The target was a Bacteroidales protein of CAZy families CBM50 and GH73.

Target sequence: MGLLILLARNGDTFKSLGKEFGISRRKLVKYNDLHRDYTIVDGDIIYLKEKNKKATGDYTVYVVKDGDSMHTISQKFGIRLKNLYKLNAKDGDYVPEIGDMIWLK

Starting binder sequence: ERPELNVLFASFRIRRDDAEEILDMLREGRSSGSSRVIIWFEDDDGSDDGYVTLRIFVEVRSESERQKYKNLFKKIFKKIFKKEKKKQ

In silico complex, binder last:
Amino acid sequence: MGLLILLARNGDTFKSLGKEFGISRRKLVKYNDLHRDYTIVDGDIIYLKEKNKKATGDYTVYVVKDGDSMHTISQKFGIRLKNLYKLNAKDGDYVPEIGDMIWLK
Amino acid sequence: ERPELNVLFASFRIRRDDAEEILDMLREGRSSGSSRVIIWFEDDDGSDDGYVTLRIFVEVRSESERQKYKNLFKKIFKKIFKKEKKKQ
Repeated sequence: MGLLILLARNGDTFKSLGKEFGISRRKLVKYNDLHRDYTIVDGDIIYLKEKNKKATGDYTVYVVKDGDSMHTISQKFGIRLKNLYKLNAKDGDYVPEIGDMIWLK
Repeated sequence: ERPELNVLFASFRIRRDDAEEILDMLREGRSSGSSRVIIWFEDDDGSDDGYVTLRIFVEVRSESERQKYKNLFKKIFKKIFKKEKKKQ
């Protein structure tokens, strides 16, 4: 259950990354819980493999910090976005606030 | 081509709970240039004491970038070392 991450550069696209790494654009978009029209920006966390359904290890909770969204948290911990919502009994309308506790497993 | 001449590797054994912070350090400390940064978090069995192997691969495009990433790796090592000392 490993996580393979690329840090994006300006100019990267899912198409160009797909060519570079031999991975279809459709898979890259899916791995990252994004849409085809997303414009990759410098420093984006881009998964080159499918993320996990939940975190591993001993710790189970993340405390939300300024600037977090459910998607940024899912990218930081390598958890599929749909699974992260499910782990927390939330739907897509939920917007995390600083100090909220997010279950990672 | 000779990719290992333009490549930096680093490997660390870290707590999973520290992974997010170290990933942030890599994101903040990367050059905005042409370097390709790939990060690998590996669970040996997924049943260990919450540790993972972090592998960092950087393909650099200049000696300036090489030195920048060497310095970044040193900062990461110091952070990990401090965290291990606090736990003990």

No experiment stands behind these structures or binding outcomes; all are computed predictions.

## Mutant 1

Model output for D17N, L23D, I39V and D43H indicated greatly impaired binding relative to the starting design. No reliable complex emerged, so the new contacts were unknown. Originally, binder Leu23 had rested against target Ile45, and binder Ile39 against target Ile5 and Leu7. Placing a charged aspartate on this hydrophobic surface may have been costly, although no swap was tested separately.

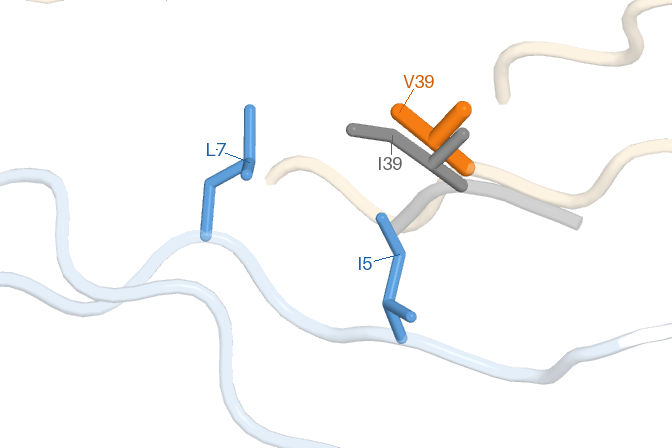
I39V beside target Ile5 and Leu7, with the old side chain gray, the new one orange and target residues blue. These views use one predicted model apiece and draw its polar contacts as dashes; the text goes by what most predictions agree on, which may be fewer bonds.

## Mutant 2

For predicted binding, L23V, R36L, I39M and F41L were together neutral, and were not kept. Binder Leu36 gave up arginine's salt bridges to target Asp12 and Glu20 but met target Phe21, possibly a compensating hydrophobic contact. Binder Met39 and Leu41 preserved the backbone hydrogen bonds to target Ile5 and Leu3, suggesting that this strand pairing could accommodate other nonpolar side chains.

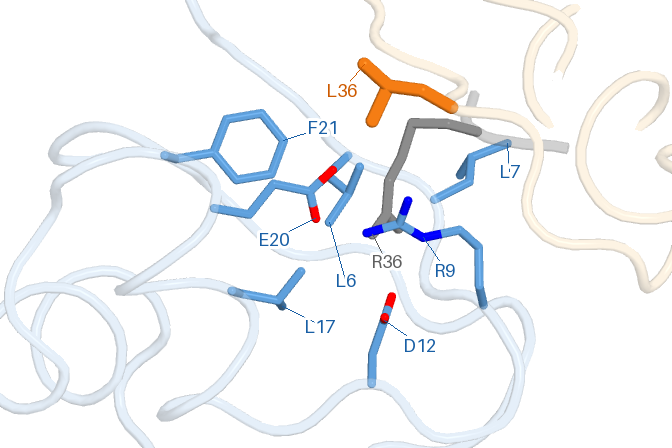
R36L among target Asp12, Glu20 and Phe21.

## Mutant 3

The computed outcome for L23F, compared with the starting design, was a loss. In the binder's first helix, Phe23 lay against target Ile5, whereas leucine had touched Ile45. Binder Phe41 lost its own contact with Ile5, and binder Glu20 its salt bridge to target Lys76. The larger ring may have crowded its neighbours at the interface.

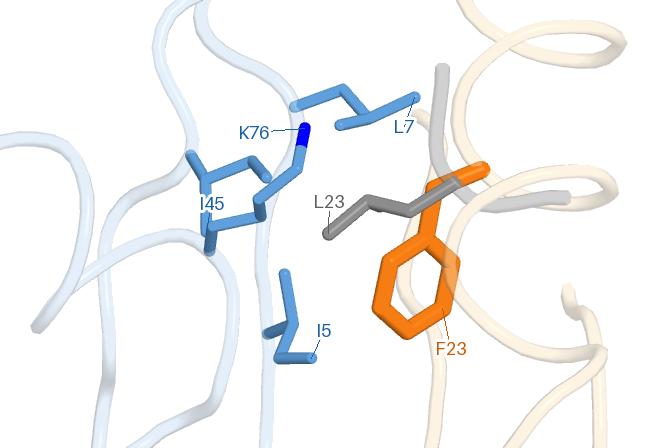
L23F near target Ile5, Leu7, Ile45 and Lys76.

## Mutant 4

Modelling L26F, R27L, R36S and F41A gave severely impaired binding, with no dependable placement of the binder. The swaps removed the side chains through which binder Arg27 had hydrogen-bonded to target Gly43, Arg36 had paired with target Asp12 and Glu20, and Phe41 had covered target Leu3 and Ile5. Their combined removal probably left too little to hold the complex together.

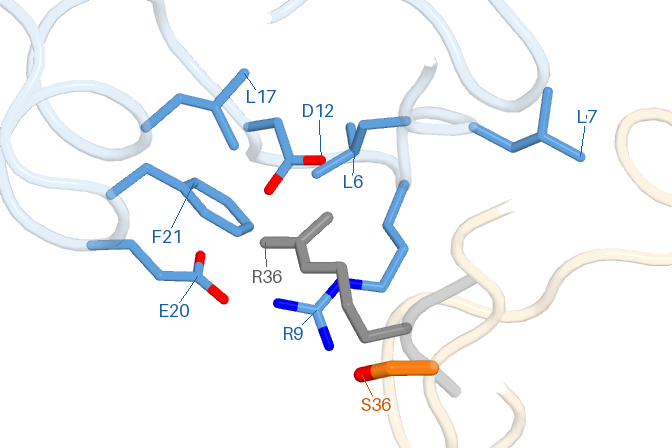
R36S laid onto the earlier design's pose, near target Arg9, Asp12 and Glu20.

## Mutant 5

As far as predicted binding went, E20P was beneficial, and this mutant became the best design so far. Binder Pro20, in the first helix, still sat against target Lys76 and Phe77 but lacked glutamate's salt bridge to the lysine. Meanwhile, binder Arg15 gained a salt bridge to target Asp58. Proline's compact nonpolar ring may have suited the aromatic ring and lysine's hydrocarbon stem, or its rigidity may have adjusted the helix favorably.

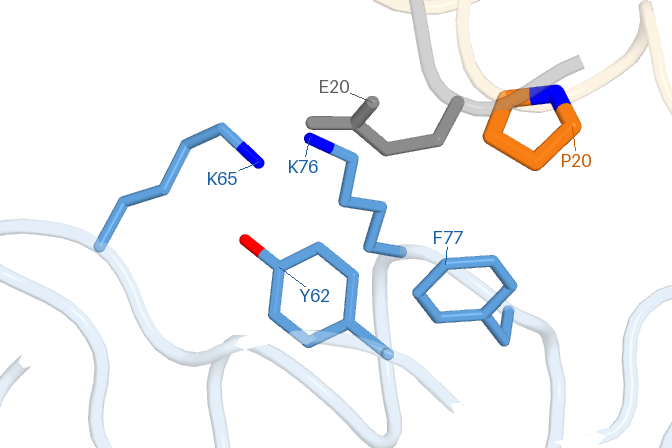
E20P beside target Lys76 and Phe77.

## Mutant 6

Against the best design so far, the predicted outcome for S34G, F41I, S47G and D49P was a gain, and all four were carried forward. Binder Gly34 retained the backbone hydrogen bond to target Arg9. Binder Ile41 stayed paired with target Leu3 but lost phenylalanine's packing, while binder Ile39 gained contact with target Ile5. Binder positions 47 and 49 made no lasting target contact. Altered loop conformations may have helped, but the contacts offered no clear explanation.

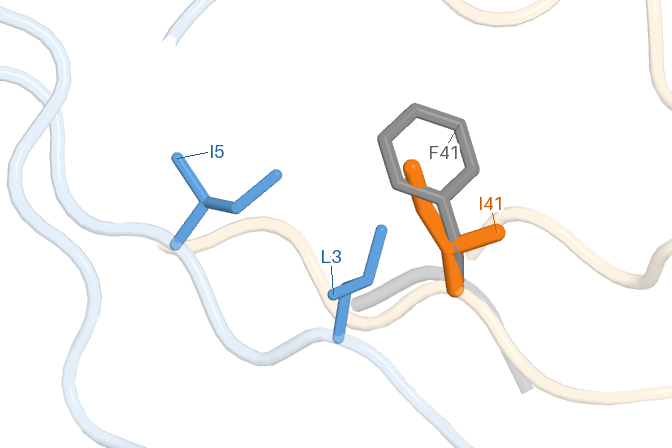
F41I beside target Leu3 and Ile5.

## Mutant 7

The model returned essentially unaltered binding for R16Q, R27N, I38M and E42R, which were not adopted. Binder Gln16 and Asn27 maintained hydrogen bonds to target Thr56 and Gly43, respectively, so amides apparently could stand in for these arginines. Binder Met38 occupied isoleucine's place against target Phe21. Binder Arg30 lost its packing and backbone-directed hydrogen bond at target Asp42, but kept the salt bridge.

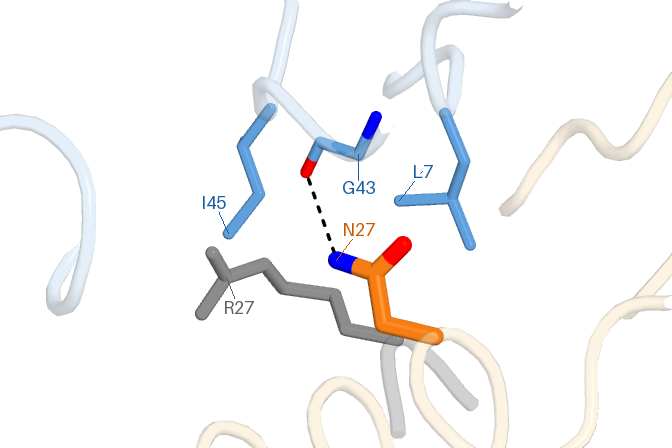
R27N near target Leu7, Gly43 and Ile45.

## Mutant 8

In the prediction, R16V, G34Y, R36V and W40H were detrimental to binding. Binder Val16 lost the hydrogen bond to target Thr56, Tyr34 lost the backbone bond to target Arg9, and Val36 only grazed the target, without arginine's salt bridges. Binder His40 still touched target Leu4. The disappearance of several polar interactions, with no new packing in exchange, plausibly explained the decline.

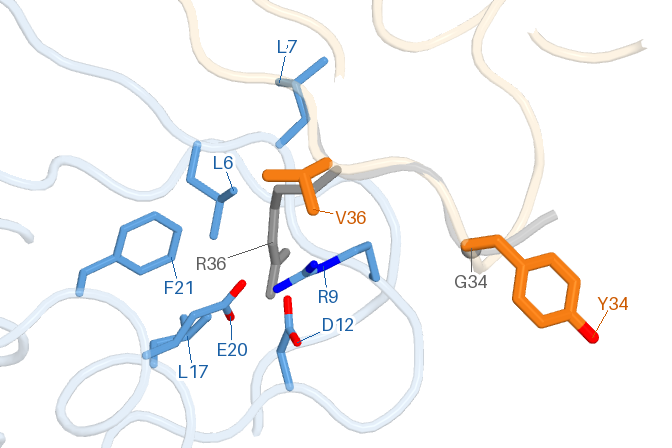
R36V and G34Y near target Leu6, Arg9, Asp12 and Glu20.

## Mutant 9

Relative to the best design so far, R36Y produced a loss in computed binding. On the binder's second strand, Tyr36 nestled among target Leu6, Arg9, Glu20 and Phe21 and hydrogen-bonded to Arg9 and Glu20. These contacts apparently did not repay the lost salt bridges to target Asp12 and Glu20. Charge was probably valuable here without being indispensable, since leucine had been tolerated alongside other swaps in mutant 2.

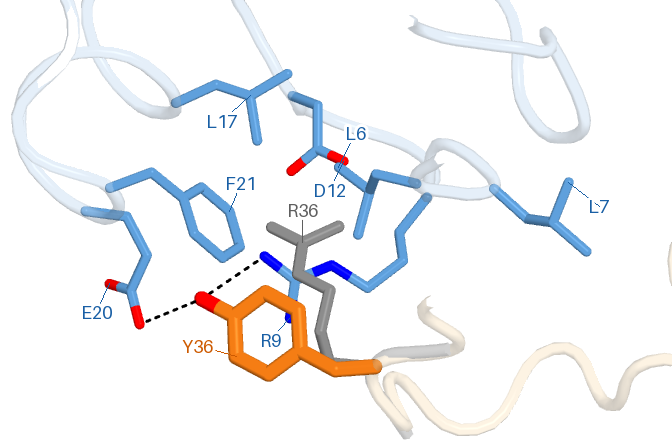
R36Y among target Leu6, Arg9, Asp12, Glu20 and Phe21.

## Mutant 10

Model output for R16M, R27Q, R30L and R36Q showed sharply impaired binding. In a binder loop, Arg30 had held target Asp42 through a salt bridge and a hydrogen bond to its backbone; Leu30 made no persistent contact. Binder Gln36 hydrogen-bonded to target Glu20 but formed no salt bridges, and Met16 lost the hydrogen bond to target Thr56. Binder Gln27 preserved its predecessor's contacts. Leaving both acidic sites without a positive partner was a likely cause.

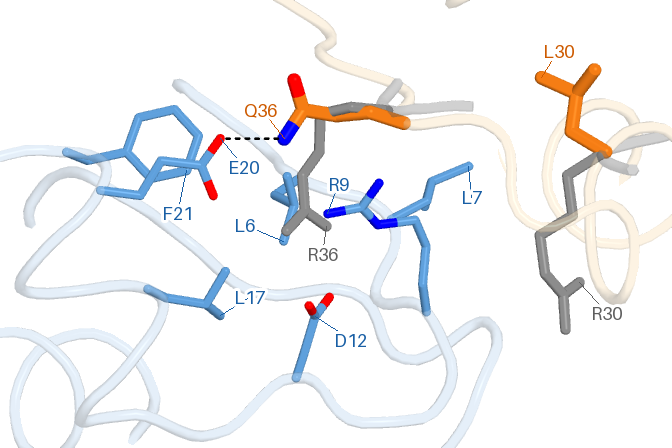
R36Q and R30L with target Leu6, Leu7, Asp12 and Glu20.

## Mutant 11

For modelled binding, D17E, S35A, W40D and K78E were neutral, and were set aside. Binder Glu17 remained against target Tyr59 but lost aspartate's hydrogen bonds to that loop, along with its unfavorable proximity to target Asp58; these effects may have cancelled. Binder Asp40 scarcely reached target Leu4, suggesting that tryptophan's packing there was dispensable. Binder positions 35 and 78 had little or no target contact before or after.

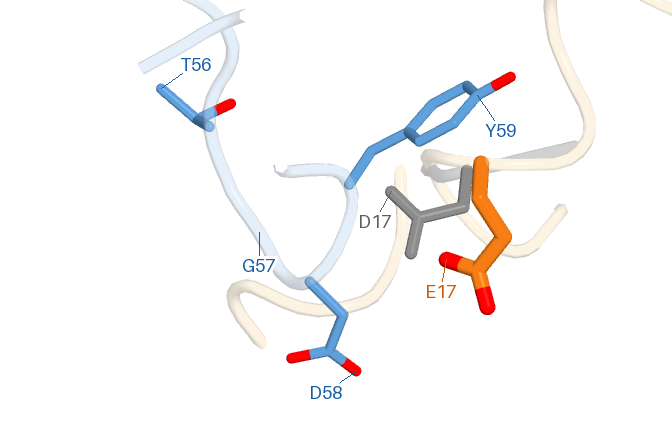
D17E beside target Gly57, Asp58 and Tyr59.

## Mutant 12

The predicted result for F9K, set against the best design so far, was a wash, and the swap was not retained. Neither phenylalanine nor lysine at this position in the binder's first strand engaged the target steadily, which probably explained the indifference to so large a chemical change.

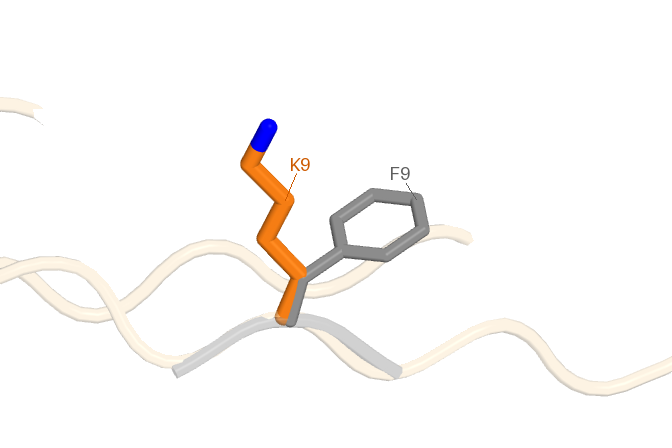
F9K, with no target residue close enough to be drawn.

## Mutant 13

The calculation for R30N, S35D, I39S and I41W gave greatly impaired binding and no trustworthy bound structure. The binder lost the charge that had paired with target Asp42, and a small polar serine replaced the isoleucine covering target Ile5 and Leu7. Tryptophan may also have been too bulky for the strand pairing at target Leu3. These possibilities could not be separated.

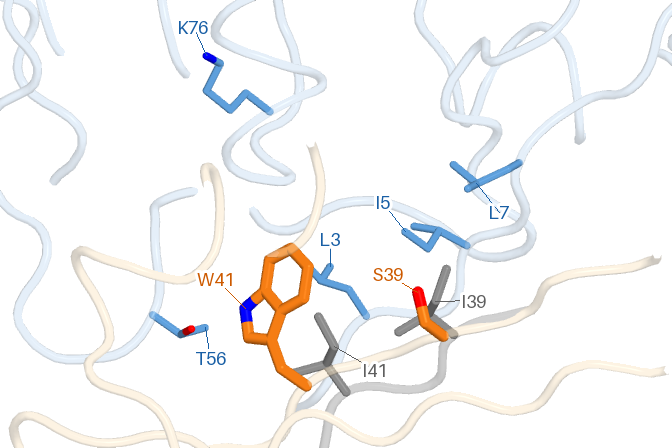
I39S and I41W with target Leu3, Ile5 and Leu7.

## Mutant 14

As for expected binding, D17Q, W40A, G50N and K68F were beneficial, and all entered the best design so far. Where binder Gly50 had made no steady contact, Asn50 lay against target Asp58 and hydrogen-bonded to its side chain and backbone. Binder Gln17 kept contact with target Tyr59, giving up hydrogen bonds but removing a negative charge near Asp58. Binder Ala40 largely withdrew from target Leu4, and Phe68 stayed off the interface. Better complementarity around Asp58 was a reasonable explanation, though no swap was isolated.

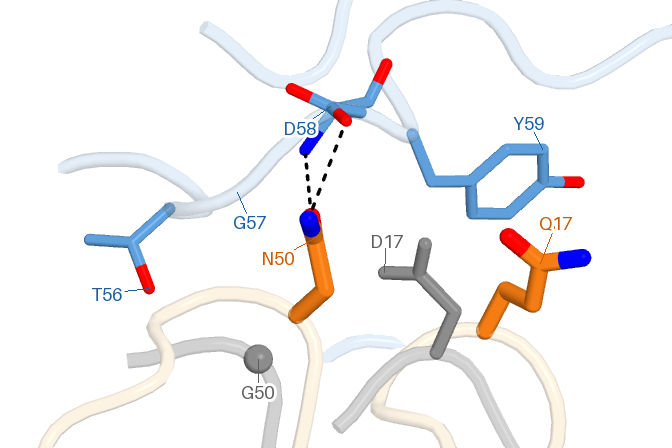
D17Q and G50N near target Thr56, Gly57, Asp58 and Tyr59.

## Mutant 15

Compared with the best design so far, P3G brought neither gain nor loss in predicted binding, and proline was kept. This binder loop position had no sustained target contact in either form, so any flexibility added by glycine seemingly mattered little.

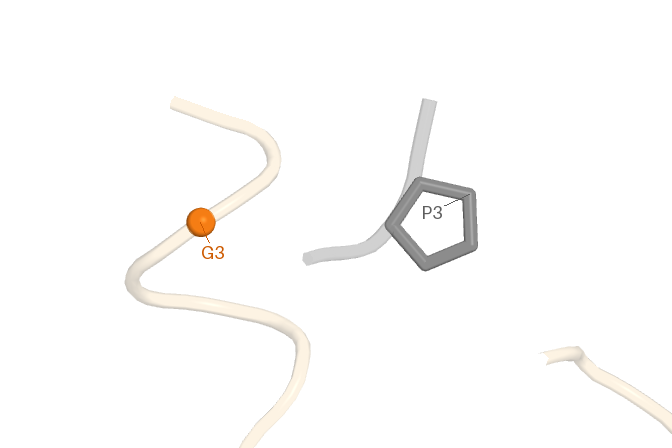
P3G, with the old binder laid onto the new pose and no target residue near enough to draw.

## Mutant 16

Modelling R16H, L23K, R30Y and R36V yielded heavily impaired binding. Binder Tyr30 and Val36 only brushed the target, abandoning the salt bridges to its Asp42, Asp12 and Glu20. Binder Lys23 exchanged leucine's hydrophobic contact with target Ile5 for a hydrogen bond to the backbone of target Lys76, while binder His16 no longer hydrogen-bonded to target Thr56. Lost charge pairing and poorer packing probably compounded each other.

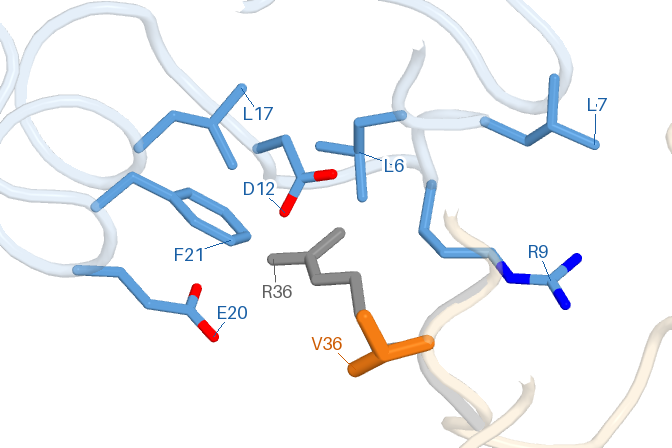
R36V near target Leu6, Asp12 and Glu20.

## Mutant 17

For computed binding, R16H, R30L, V37N and I38T were strongly detrimental. Binder Leu30 formed a backbone hydrogen bond to target Arg9 but left target Asp42 unpaired, and binder His16 made only glancing contacts. Binder Asn37 still hydrogen-bonded to target Leu7, though without valine's backbone-to-backbone pairing, while Thr38 remained against target Phe21. Binder Arg36 kept its salt bridges, which apparently could not offset the other losses.

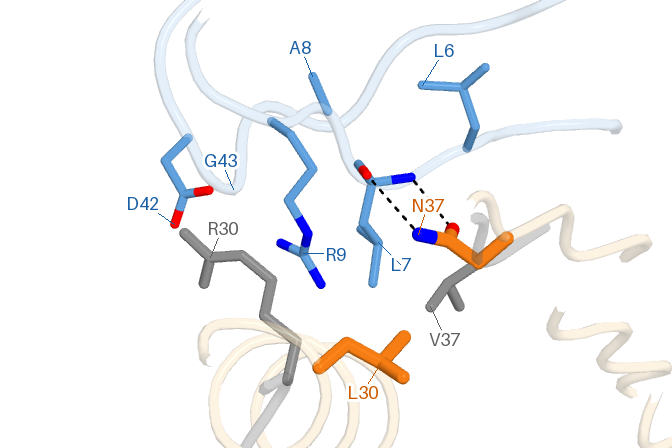
R30L and V37N near target Leu7, Arg9 and Asp42.

## Mutant 18

The predicted outcome for I22M, R30V, S35A and D45E was a loss against the best design so far. Binder Val30 no longer reached target Asp42 or Gly43. Binder Ala35 took over from Gly34 the backbone hydrogen bond to target Arg9, while binder positions 22 and 45 remained outside the interface. Removal of Arg30 was thus the likeliest cause, although it was never tested alone.

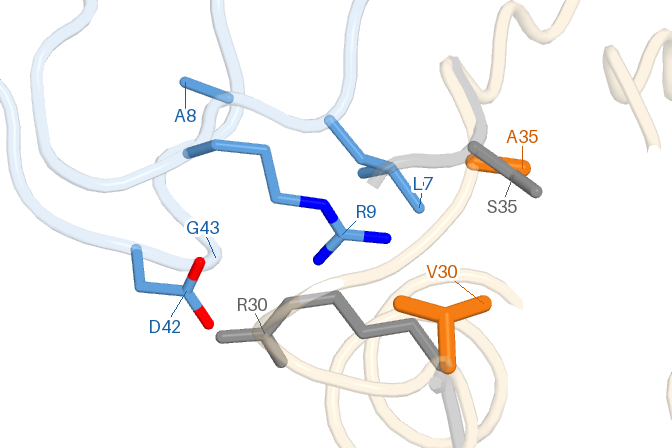
R30V and S35A near target Arg9, Asp42 and Gly43.

## The resulting design and the target's preferences

The best design overall was mutant 14, which carried D17Q, E20P, S34G, W40A, F41I, S47G, D49P, G50N and K68F and was predicted to bind far better than the starting design.

Final binder sequence: ERPELNVLFASFRIRRQDAPEILDMLREGRSSGGSRVIIAIEDDDGGDPNYVTLRIFVEVRSESERQFYKNLFKKIFKKIFKKEKKKQ

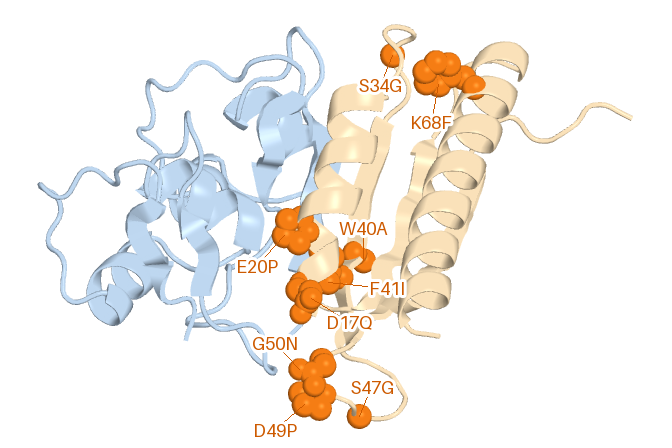
The final complex, with the target pale blue, the binder pale orange and side chains that differ from the start as orange spheres.

The predictions favored a binder strand whose positions 37, 39 and 41 paired through the backbone with target Leu7, Ile5 and Leu3. Nonpolar side chains suited it, with Val37, Ile39 and Ile41 in the best design and Ile38 against target Phe21. Arginines at binder positions 30 and 36 complemented this pairing, the former meeting target Asp42 and the latter target Asp12 and Glu20. Every mutant lacking Arg30 fared worse, always in company with other swaps, and only the leucine-containing mutant escaped a penalty for replacing Arg36.

On the binder's first helix, the models favored a hydrogen-bond donor at 16 able to reach target Thr56, proline at 20 against target Lys76 and Phe77, and a modest aliphatic side chain at 23. Neutral amides at binder positions 17 and 50 appeared to suit the target loop bearing Asp58 and Tyr59, while position 40 needed no large ring. The predictions argued directly against phenylalanine at binder position 23 and tyrosine at 36. Less directly, through combined swaps, they argued against charge at 23, polar side chains at 37 and 39, and giving up the arginines that met the target's acidic residues.